The target was the two-component system response regulator YesN from Lebetimonas, possibly a single domain of it.

Target sequence: MQELKQLNVLFVEDDELVRDAFTLLVENLFKNFYTAKDSYEALEIYKKHNIDLVITDIKMPKLSGLDLASIIKKENKEQIILVITAFSDMDYMKKAIDIGIDGYLTKPVFKESLFKTLKKFANIIIERKKSQEYLIILKNLIEEKNYPVCISKNNQIIISNQIFKNIFSEIDNLEEFEEKYNIEFDFSKEKTETISNKKFLIKAAPFSDSYYKIEFKEADVL

Starting minibinder sequence: GPEVSIKQLIDIVSFYFGDVFKKAKEQLIDALFKMIEESGEPDEYKVFITFSEFFDLMRKYFTDSSDEQILIYADDIFDMLLN

Structure prediction before any mutation:
């Protein structure tokens, strides 16, 4: 369970026995482990600490676990939230899907189901952290260029340098860029295009799995 | 056979079932707390129960469950505490 050692986990449960039980099972498995007795305490802990995984019971007084999840998802759409609930109820299932709850654990909570679920989401969280670190490195590298540069993944513009943003604005994908500026990217060769009355030599080169680096070097004009 | 702390067992039972089997679970937890009280031990974490004793308690209160199902629950709960 080495994957779990990298996680900061918040467990939200109003029943002291249940909080003590989960603490007993997992406190030595995580990087940091926090418990909250209600949604208000959970939000205070969430804002104070970097939380990788939120685990909450649905039924809590005042603000439910689904209400808590909704608040957190509004602030961070990518936050992994697991819900522990009694036997599935269609209304809770529909609401959880609409909020974007990432996983469910039904009671009785079997040991195998619990740890299989924790390991699954630990791996997802670890891969996201690696991707975020990679993007920070890439952003620093392209920010050093004195010409517009962006990095795309599957049609999405995932990062761009400040020069790109100043000249081309905040555009989220390659199709939108092509439509706005009436161009067509060529991923096989360099191509000269005129954009906003300037000539650019555009080079779209593969960078890594499904990633392209797109450079816009100002071409000589007459 | 292996023994587990009754206090830890109460905590795991509470987590494991949550609000399902509520009446049986509450009766089981009450029985387990009573065993701690009757022990006279000031440290509630130093009162122990065997698997056989726990299984028999579960059979007493989980009357709508088969012995096979109760054995599955009891074994899983004990395994959480021992491993």
């Amino acid at each position: 369970m080495q994957e779990l050692k990298q996680l900061n986990v918040l467990f939200v449960e109003d029943d002291e026995l249940v909080r003590d039980a989960f603490t007993l099972l997992v406190e030595n498995l995580f990087k940091n482990f926090y418990t909250a007795k209600d949604s208000y305490e959970a939000l205070e802990i969430y804002k104070k600490h970097n939380i990788d995984l939120v685990i909450t019971d649905i039924k809590m007084p005042k603000l439910s676990g689904l209400d808590l999840a909704s608040i957190i998802k509004k602030e961070n759409k990518e936050q992994i939230i697991l819900v522990i609930t009694a036997f599935s109820d269609m209304d809770y299932m529909k609401k959880a899907i609409d909020i974007g709850i990432d996983g469910y654990l039904t009671k009785p909570v079997f040991k195998e189901s619990l740890f299989k679920t924790l390991k699954k989401f630990a791996n997802i969280i670890i891969e996201r952290k690696k991707s975020q670190e990679y993007l920070i490195i890439l952003k620093n590298l392209i920010e050093e260029k004195n010409y517009p540069v962006c990095i795309s993944k599957n049609n999405q513009i995932i990062i761009s340098n400040q020069i790109f943003k100043n000249i081309f604005s905040e555009i989220d994908n390659l199709e939108e860029f092509e439509e706005k500026y009436n161009i067509e990217f060529d991923f096989s060769k360099e191509k000269t295009e005129t954009i906003s009355n300037k000539k650019f030599l555009i080079k779209a080169a593969p960078f890594s799995d499904s990633y392209y680096k797109i450079e816009f070097k100002e071409a000589d004009v007459l | 056979g292996p023994e587990v702390s009754i206090k830890q067992l109460i905590d795991i039972v509470s987590f494991y079932f949550g609000d399902v089997f509520k009446k049986a679970k509450e009766q089981l937890i009450d029985a387990l707390f009573k065993m701690i009280e009757e022990s006279g031990e000031p440290d509630e974490y130093k009162v122990f129960i065997t698997f056989s004793e726990f299984f028999d308690l579960m059979r007493k209160y989980f009357t709508d469950s088969s012995d096979e199902q109760i054995l599955i629950y009891a074994d899983d709960i004990f395994d959480m505490l021992l491993n």

All structures and binding effects described here were computed, and experiments would be needed to confirm them.

The Gly18Ser mutant was a poorer predicted binder than the parent sequence, initially the starting design. Binder Gly18 sat in the loop after helix 1 and only grazed target Lys107. The mutant could not be placed reliably on the target, perhaps because this loop needed glycine's small size or backbone freedom.

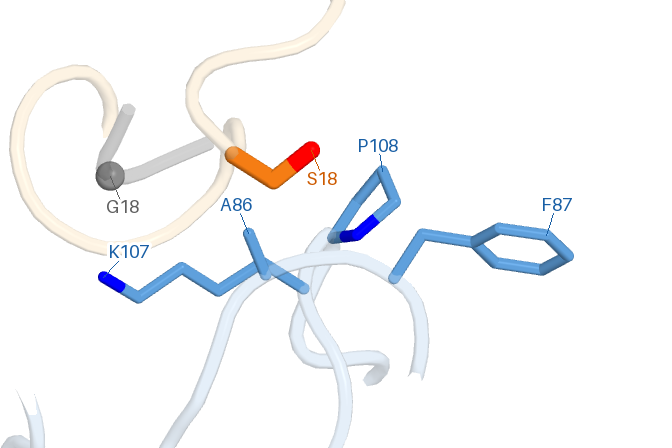
Gly18Ser laid onto the parent pose near target Ala86, Phe87, Lys107 and Pro108, with the old residue gray, the new one orange and the target blue. In every panel, a dashed line is a polar contact in that particular model; the text counts only contacts that most of the models share.

Gly18Trp also scored below the parent sequence, and its position on the target was likewise uncertain. With both a small polar and a large aromatic side chain disfavored, the loop appeared to prefer none at all, and glycine was kept.

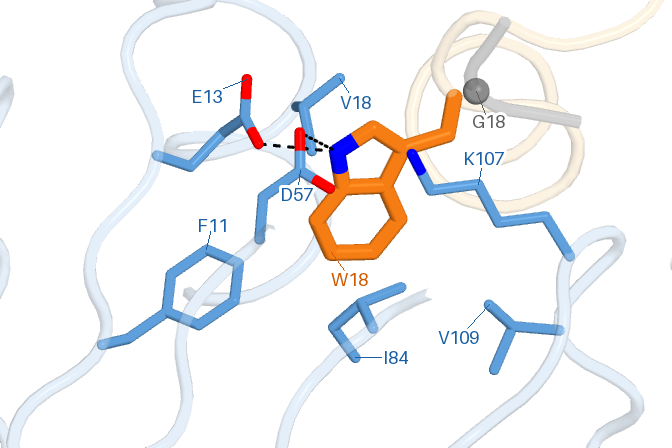
Gly18Trp with nearby target residues, including Val18, Ile84, Lys107 and Val109.

Gln8Ile gave a poorer predicted binder. In binder helix 1, Gln8 had rested against target Leu24. Isoleucine might seem a natural partner for leucine, but no dependable complex was obtained, so the contacts could not explain the decline.

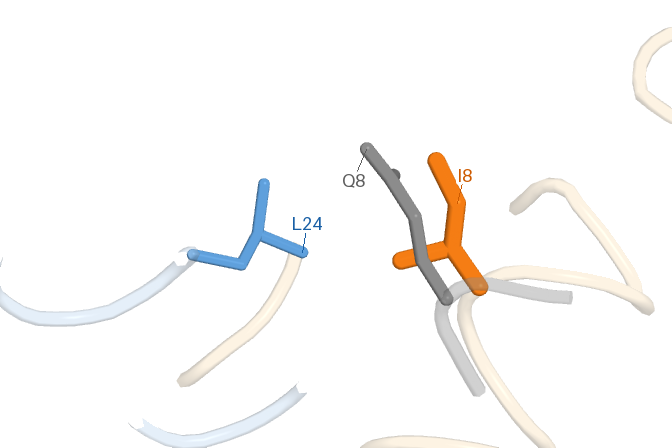
Gln8Ile beside target Leu24.

Lys7Arg scored level with the parent sequence and was not retained. Both long, positively charged side chains merely brushed target Leu17 from helix 1, consistent with a peripheral position.

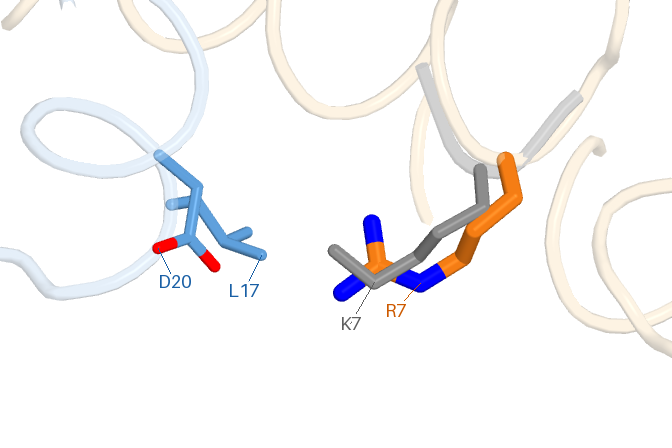
Lys7Arg near target Leu17 and Asp20.

The Asp76Leu mutant scored below the parent sequence. From binder helix 4, Asp76 had lain against target Phe110 and hydrogen-bonded to the backbone of target Lys111. A leucine side chain cannot make that bond, which may be why the mutant had no well-defined binding mode.

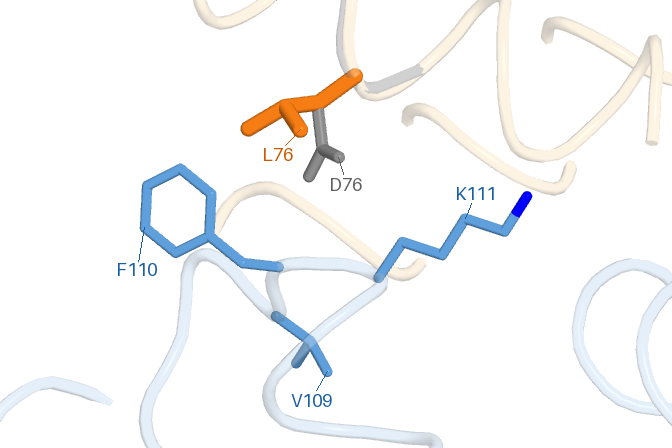
Asp76Leu laid onto the parent pose beside target Val109, Phe110 and Lys111.

Phe33Asp left predicted binding essentially unchanged and was not adopted. Neither residue at this helix 2 position made lasting contact with the target, which probably explained the tolerance of so different a side chain.

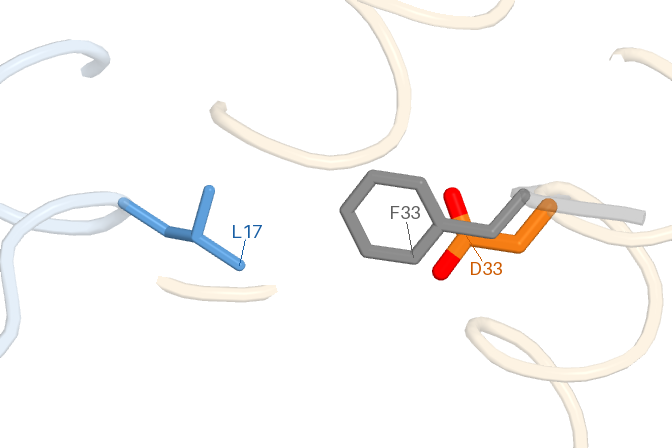
Phe33Asp shown with target Leu17.

Leu71Glu produced a better predicted binder and became the parent sequence. Position 71, in helix 4, did not consistently touch the target before or after, and elsewhere binder Val20 lost its contact with target Pro108. The contacts did not account for the gain, although a charged residue may have suited the binder's own surface better.

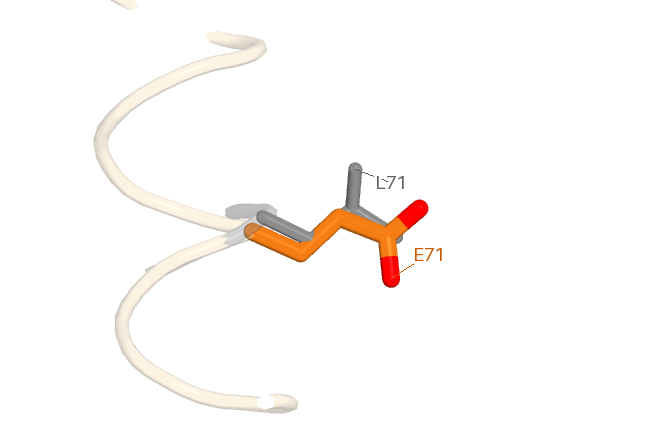
Leu71Glu, with no target residue close enough to be drawn.

Tyr73Leu scored far below the parent sequence. The ring of binder Tyr73, in helix 4, had packed against target Pro108 and Phe110, whereas the mutant could not be positioned with any certainty. Aromatic rings pair well with both proline and phenylalanine, and leucine probably could not supply the same broad surface.

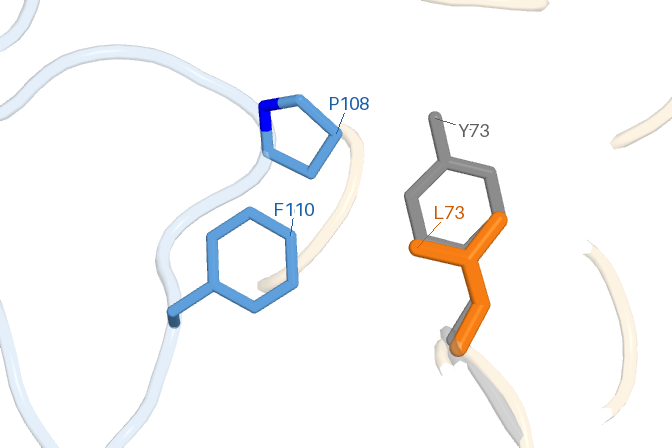
Tyr73Leu beside target Pro108 and Phe110.

The Asp11Ser mutant was a better predicted binder and was carried forward. Binder Asp11, in helix 1, had touched target Ala21 while lying close to the like charge of target Asp20. Serine kept the Ala21 contact without the charge, so relief of repulsion was the likely benefit. The gain came even though binder Asp19 lost its salt bridge to target Lys107 and binder Met80 its contact with target Phe110.

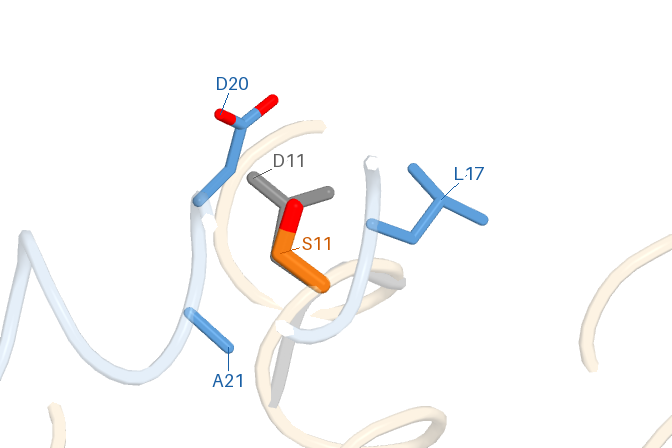
Asp11Ser near target Leu17, Asp20 and Ala21.

Ser5Thr+Ser11Asp+Tyr16His was a much poorer predicted binder, with no reliable placement. Binder Ser5 had made no persistent target contact, and Ser11Asp restored the negative charge near target Asp20. At the end of helix 1, binder Tyr16 had covered target Pro108, Val109 and Phe110 and formed a backbone-to-backbone hydrogen bond with Val109. Renewed repulsion and the smaller histidine ring could both have contributed, but their shares could not be separated.

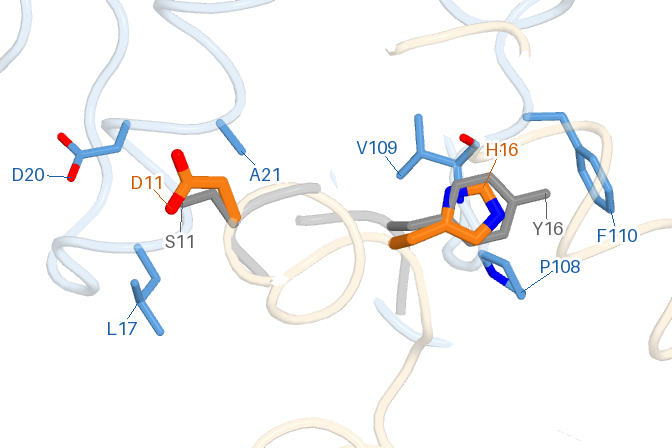
Ser11Asp and Tyr16His laid onto the parent pose near target Asp20, Ala21, Pro108, Val109 and Phe110.

Gln8Arg+Phe17Ile+Met80Phe scored below the parent sequence. Binder Arg8 still touched target Leu24, and binder Phe80, in helix 4, added target Phe110 and Leu114 to methionine's contacts with Leu25 and Lys111. However, binder Ile17 gave up phenylalanine's packing on target Pro108 and only skimmed Lys107. Binder Ile12 and Phe15 lost contact with target Leu24 and Ala21, respectively, and the backbone bond from binder Tyr16 to target Val109 disappeared. Helix 1 thus seemed less well seated, though no single replacement could be blamed.

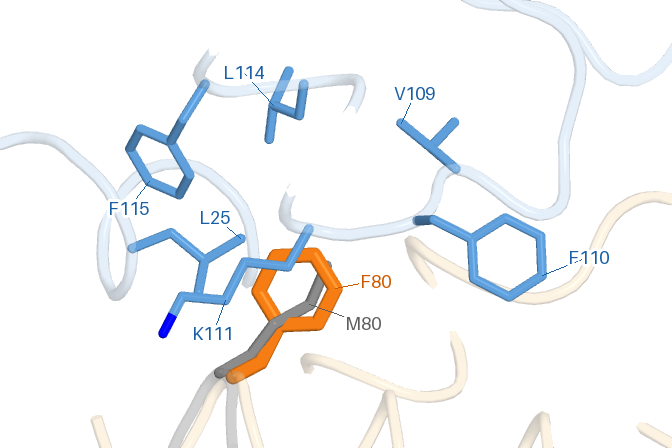
Met80Phe among target residues including Leu25, Phe110, Lys111 and Leu114.

The Ser11Asn+Tyr73Phe+Asp76Asn mutant fell far below the parent sequence in predicted binding, and its modelled arrangement was doubtful. The replacements enlarged the side chain facing target Ala21, removed the hydroxyl from the ring on target Pro108 and Phe110, and neutralized the residue bonded to the target Lys111 backbone. Each looked conservative, but together they were not tolerated, and their individual effects remained unknown.

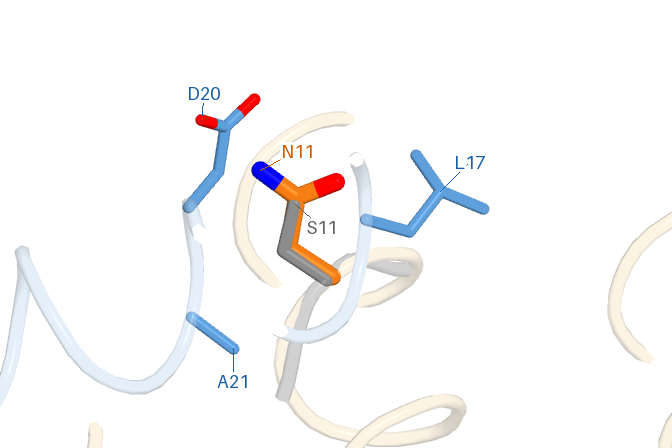
Ser11Asn near target Leu17, Asp20 and Ala21.

Ser14His+Phe15Met+Phe17Tyr yielded a much poorer predicted binder. In helix 1, binder His14 kept serine's contact with target Leu17, reached Val18 and hydrogen-bonded to target Asp15, while binder Tyr17 stayed on target Pro108. Binder Phe15 had occupied a hydrophobic pocket of target Val18, Ala21, Phe22, Leu25, Val109 and Leu114, but methionine did not reach Leu25, Val109 or Leu114. Binder Ile10 also left target Leu17, although the Asp19 and Met80 contacts lost with Asp11Ser returned. Underfilling of the pocket was a plausible cause, but Phe15Met was not examined alone.

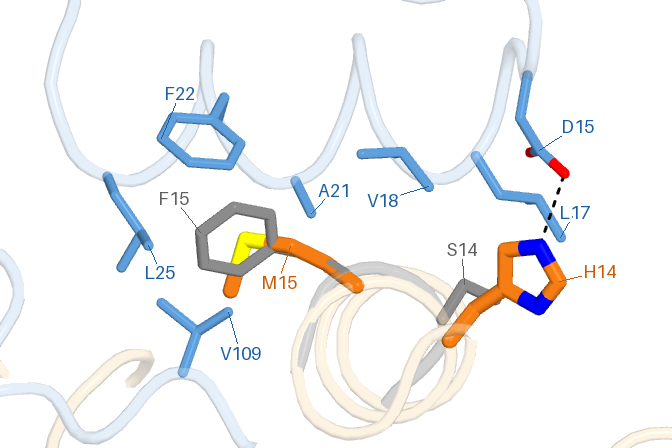
Phe15Met and Ser14His with target Asp15, Leu17, Val18, Ala21, Phe22, Leu25 and Val109.

Tyr16Lys scored above the parent sequence and replaced it. Lysine preserved tyrosine's packing on target Pro108, Val109 and Phe110 and the backbone-to-backbone bond, and added a side-chain hydrogen bond to the Val109 backbone. Its long carbon chain apparently stood in for the ring while its amine reached a polar partner. Elsewhere, binder Asp19 regained its salt bridge to target Lys107, and binder Phe21 and Met80 picked up contacts with target Pro108 and Phe110, respectively.

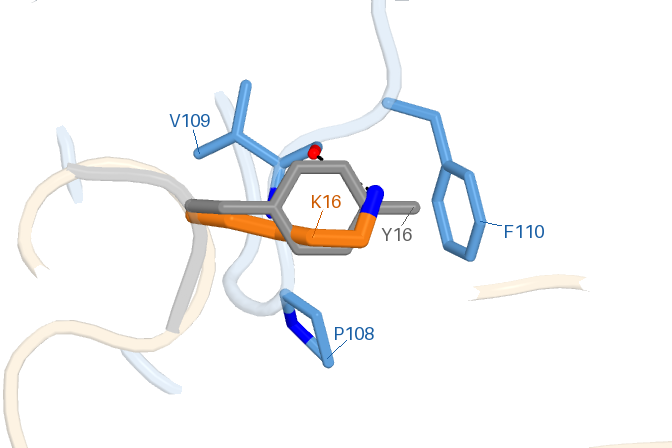
Tyr16Lys beside target Pro108, Val109 and Phe110.

Ile72Glu made no appreciable difference to predicted binding and was not kept. Either side chain at this helix 4 position leaned on target Phe110, suggesting that the carbon portion of glutamate was enough for this contact.

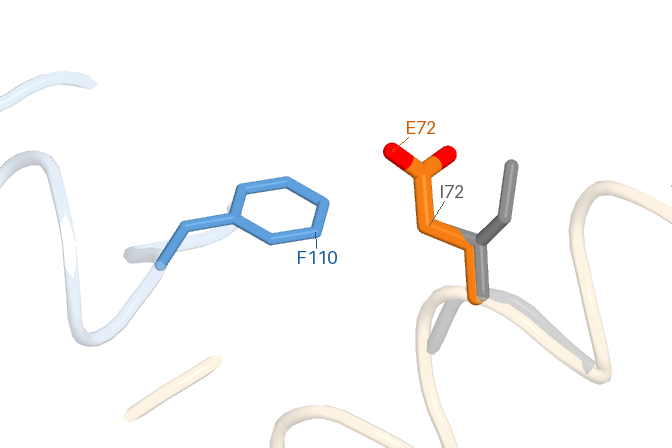
Ile72Glu beside target Phe110.

The Lys16Gln mutant was a far poorer predicted binder. Glutamine retained both hydrogen bonds to the target Val109 backbone and still touched Pro108 and Val109, but it missed Phe110, and binder Phe21 lost target Pro108. The hydrogen bonds alone therefore seemed insufficient. Tyrosine and lysine had both reached Phe110, pointing to side-chain length as important, although lysine's charge may also have helped.

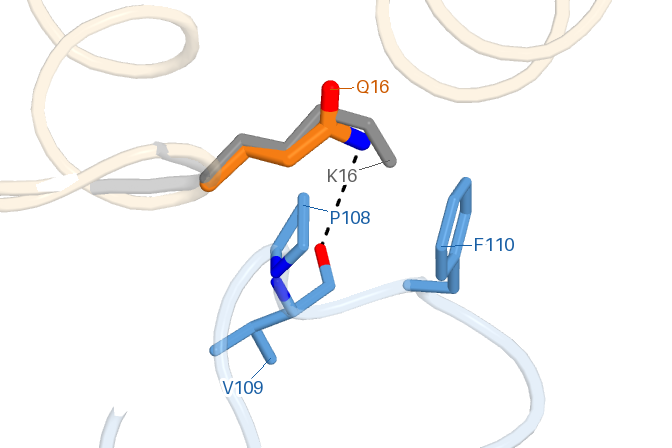
Lys16Gln beside target Pro108, Val109 and Phe110.

Glu3Val+Ile12Met+Glu44Pro scored above the parent sequence, and all three replacements were carried forward. Binder positions 3, in a strand, and 44, in a loop, made no stable target contact in either form. In helix 1, binder Met12 kept isoleucine's contact with target Ala21 but lost Leu25, and binder Lys16 no longer packed on target Val109. These losses did not explain the gain. Valine favors strands and proline can stiffen loops, so the binder's fold may have benefited, but no replacement could be credited individually.

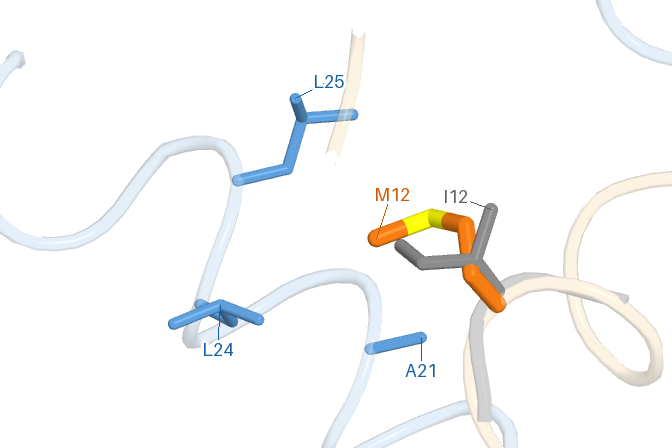
Ile12Met near target Ala21, Leu24 and Leu25.

Arg59Lys+Ser65Leu+Ile72Glu scored about the same as the parent sequence, which was retained. Binder positions 59, in helix 3, and 65, in a loop, formed no regular target contacts, and Glu72 again took isoleucine's place on target Phe110. Binder Lys16 recovered its packing on target Val109 without evident benefit.

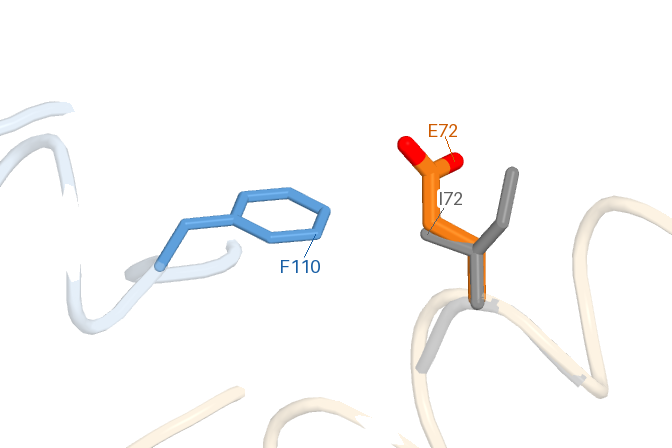
Ile72Glu, within the triple mutant, beside target Phe110.

The best design overall carried Glu3Val+Asp11Ser+Ile12Met+Tyr16Lys+Glu44Pro+Leu71Glu. It was a far better predicted binder than the starting design, and its interface was modelled with confidence.

Final sequence: GPVVSIKQLISMVSFKFGDVFKKAKEQLIDALFKMIEESGEPDPYKVFITFSEFFDLMRKYFTDSSDEQIEIYADDIFDMLLN

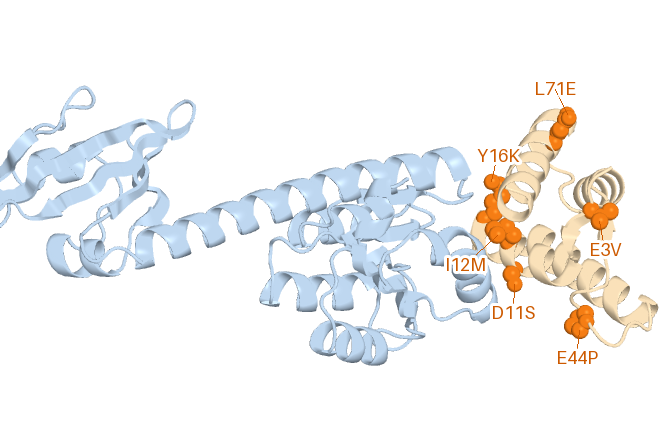
The whole final complex, with the target pale blue, the binder pale orange and the side chains that differ from the start as orange spheres.

Taken together, the predictions favored a binder that covered the target's hydrophobic helical face with helix 1 and gripped the target loop from Lys107 to Phe110 between helices 1 and 4. On the helical face, they favored a large hydrophobic ring at binder position 15, in the pocket around target Phe22, and a small neutral residue at position 11, near target Asp20. Binder Gln8, Ile10, Met12 and Ser14 surrounded these, touching target Leu24, Leu17 and Ala21.

At the target loop, the preferred residue at binder position 16 was lysine, which both reached Phe110 and hydrogen-bonded to the Val109 backbone. Glycine was favored at binder position 18, tyrosine at 73 against target Pro108 and Phe110, and aspartate at 76 for the target Lys111 backbone. The best design also kept binder Phe17 and Val20 on target Pro108, and binder Met80 on target Leu25, Phe110 and Lys111. Binder Asp19 formed salt bridges with target Lys59 and Lys107, and binder Asp79 with target Lys111, although neither aspartate was varied.

The predictions argued against negative charge at binder position 11, serine or tryptophan at 18, glutamine at 16, isoleucine at 8, and leucine at 73 or 76. Methionine at 15 was suspect, though seen only in combination. Binder positions 7, 33 and 72 tolerated the replacements tried, and added contacts were not by themselves a sign of better predicted binding.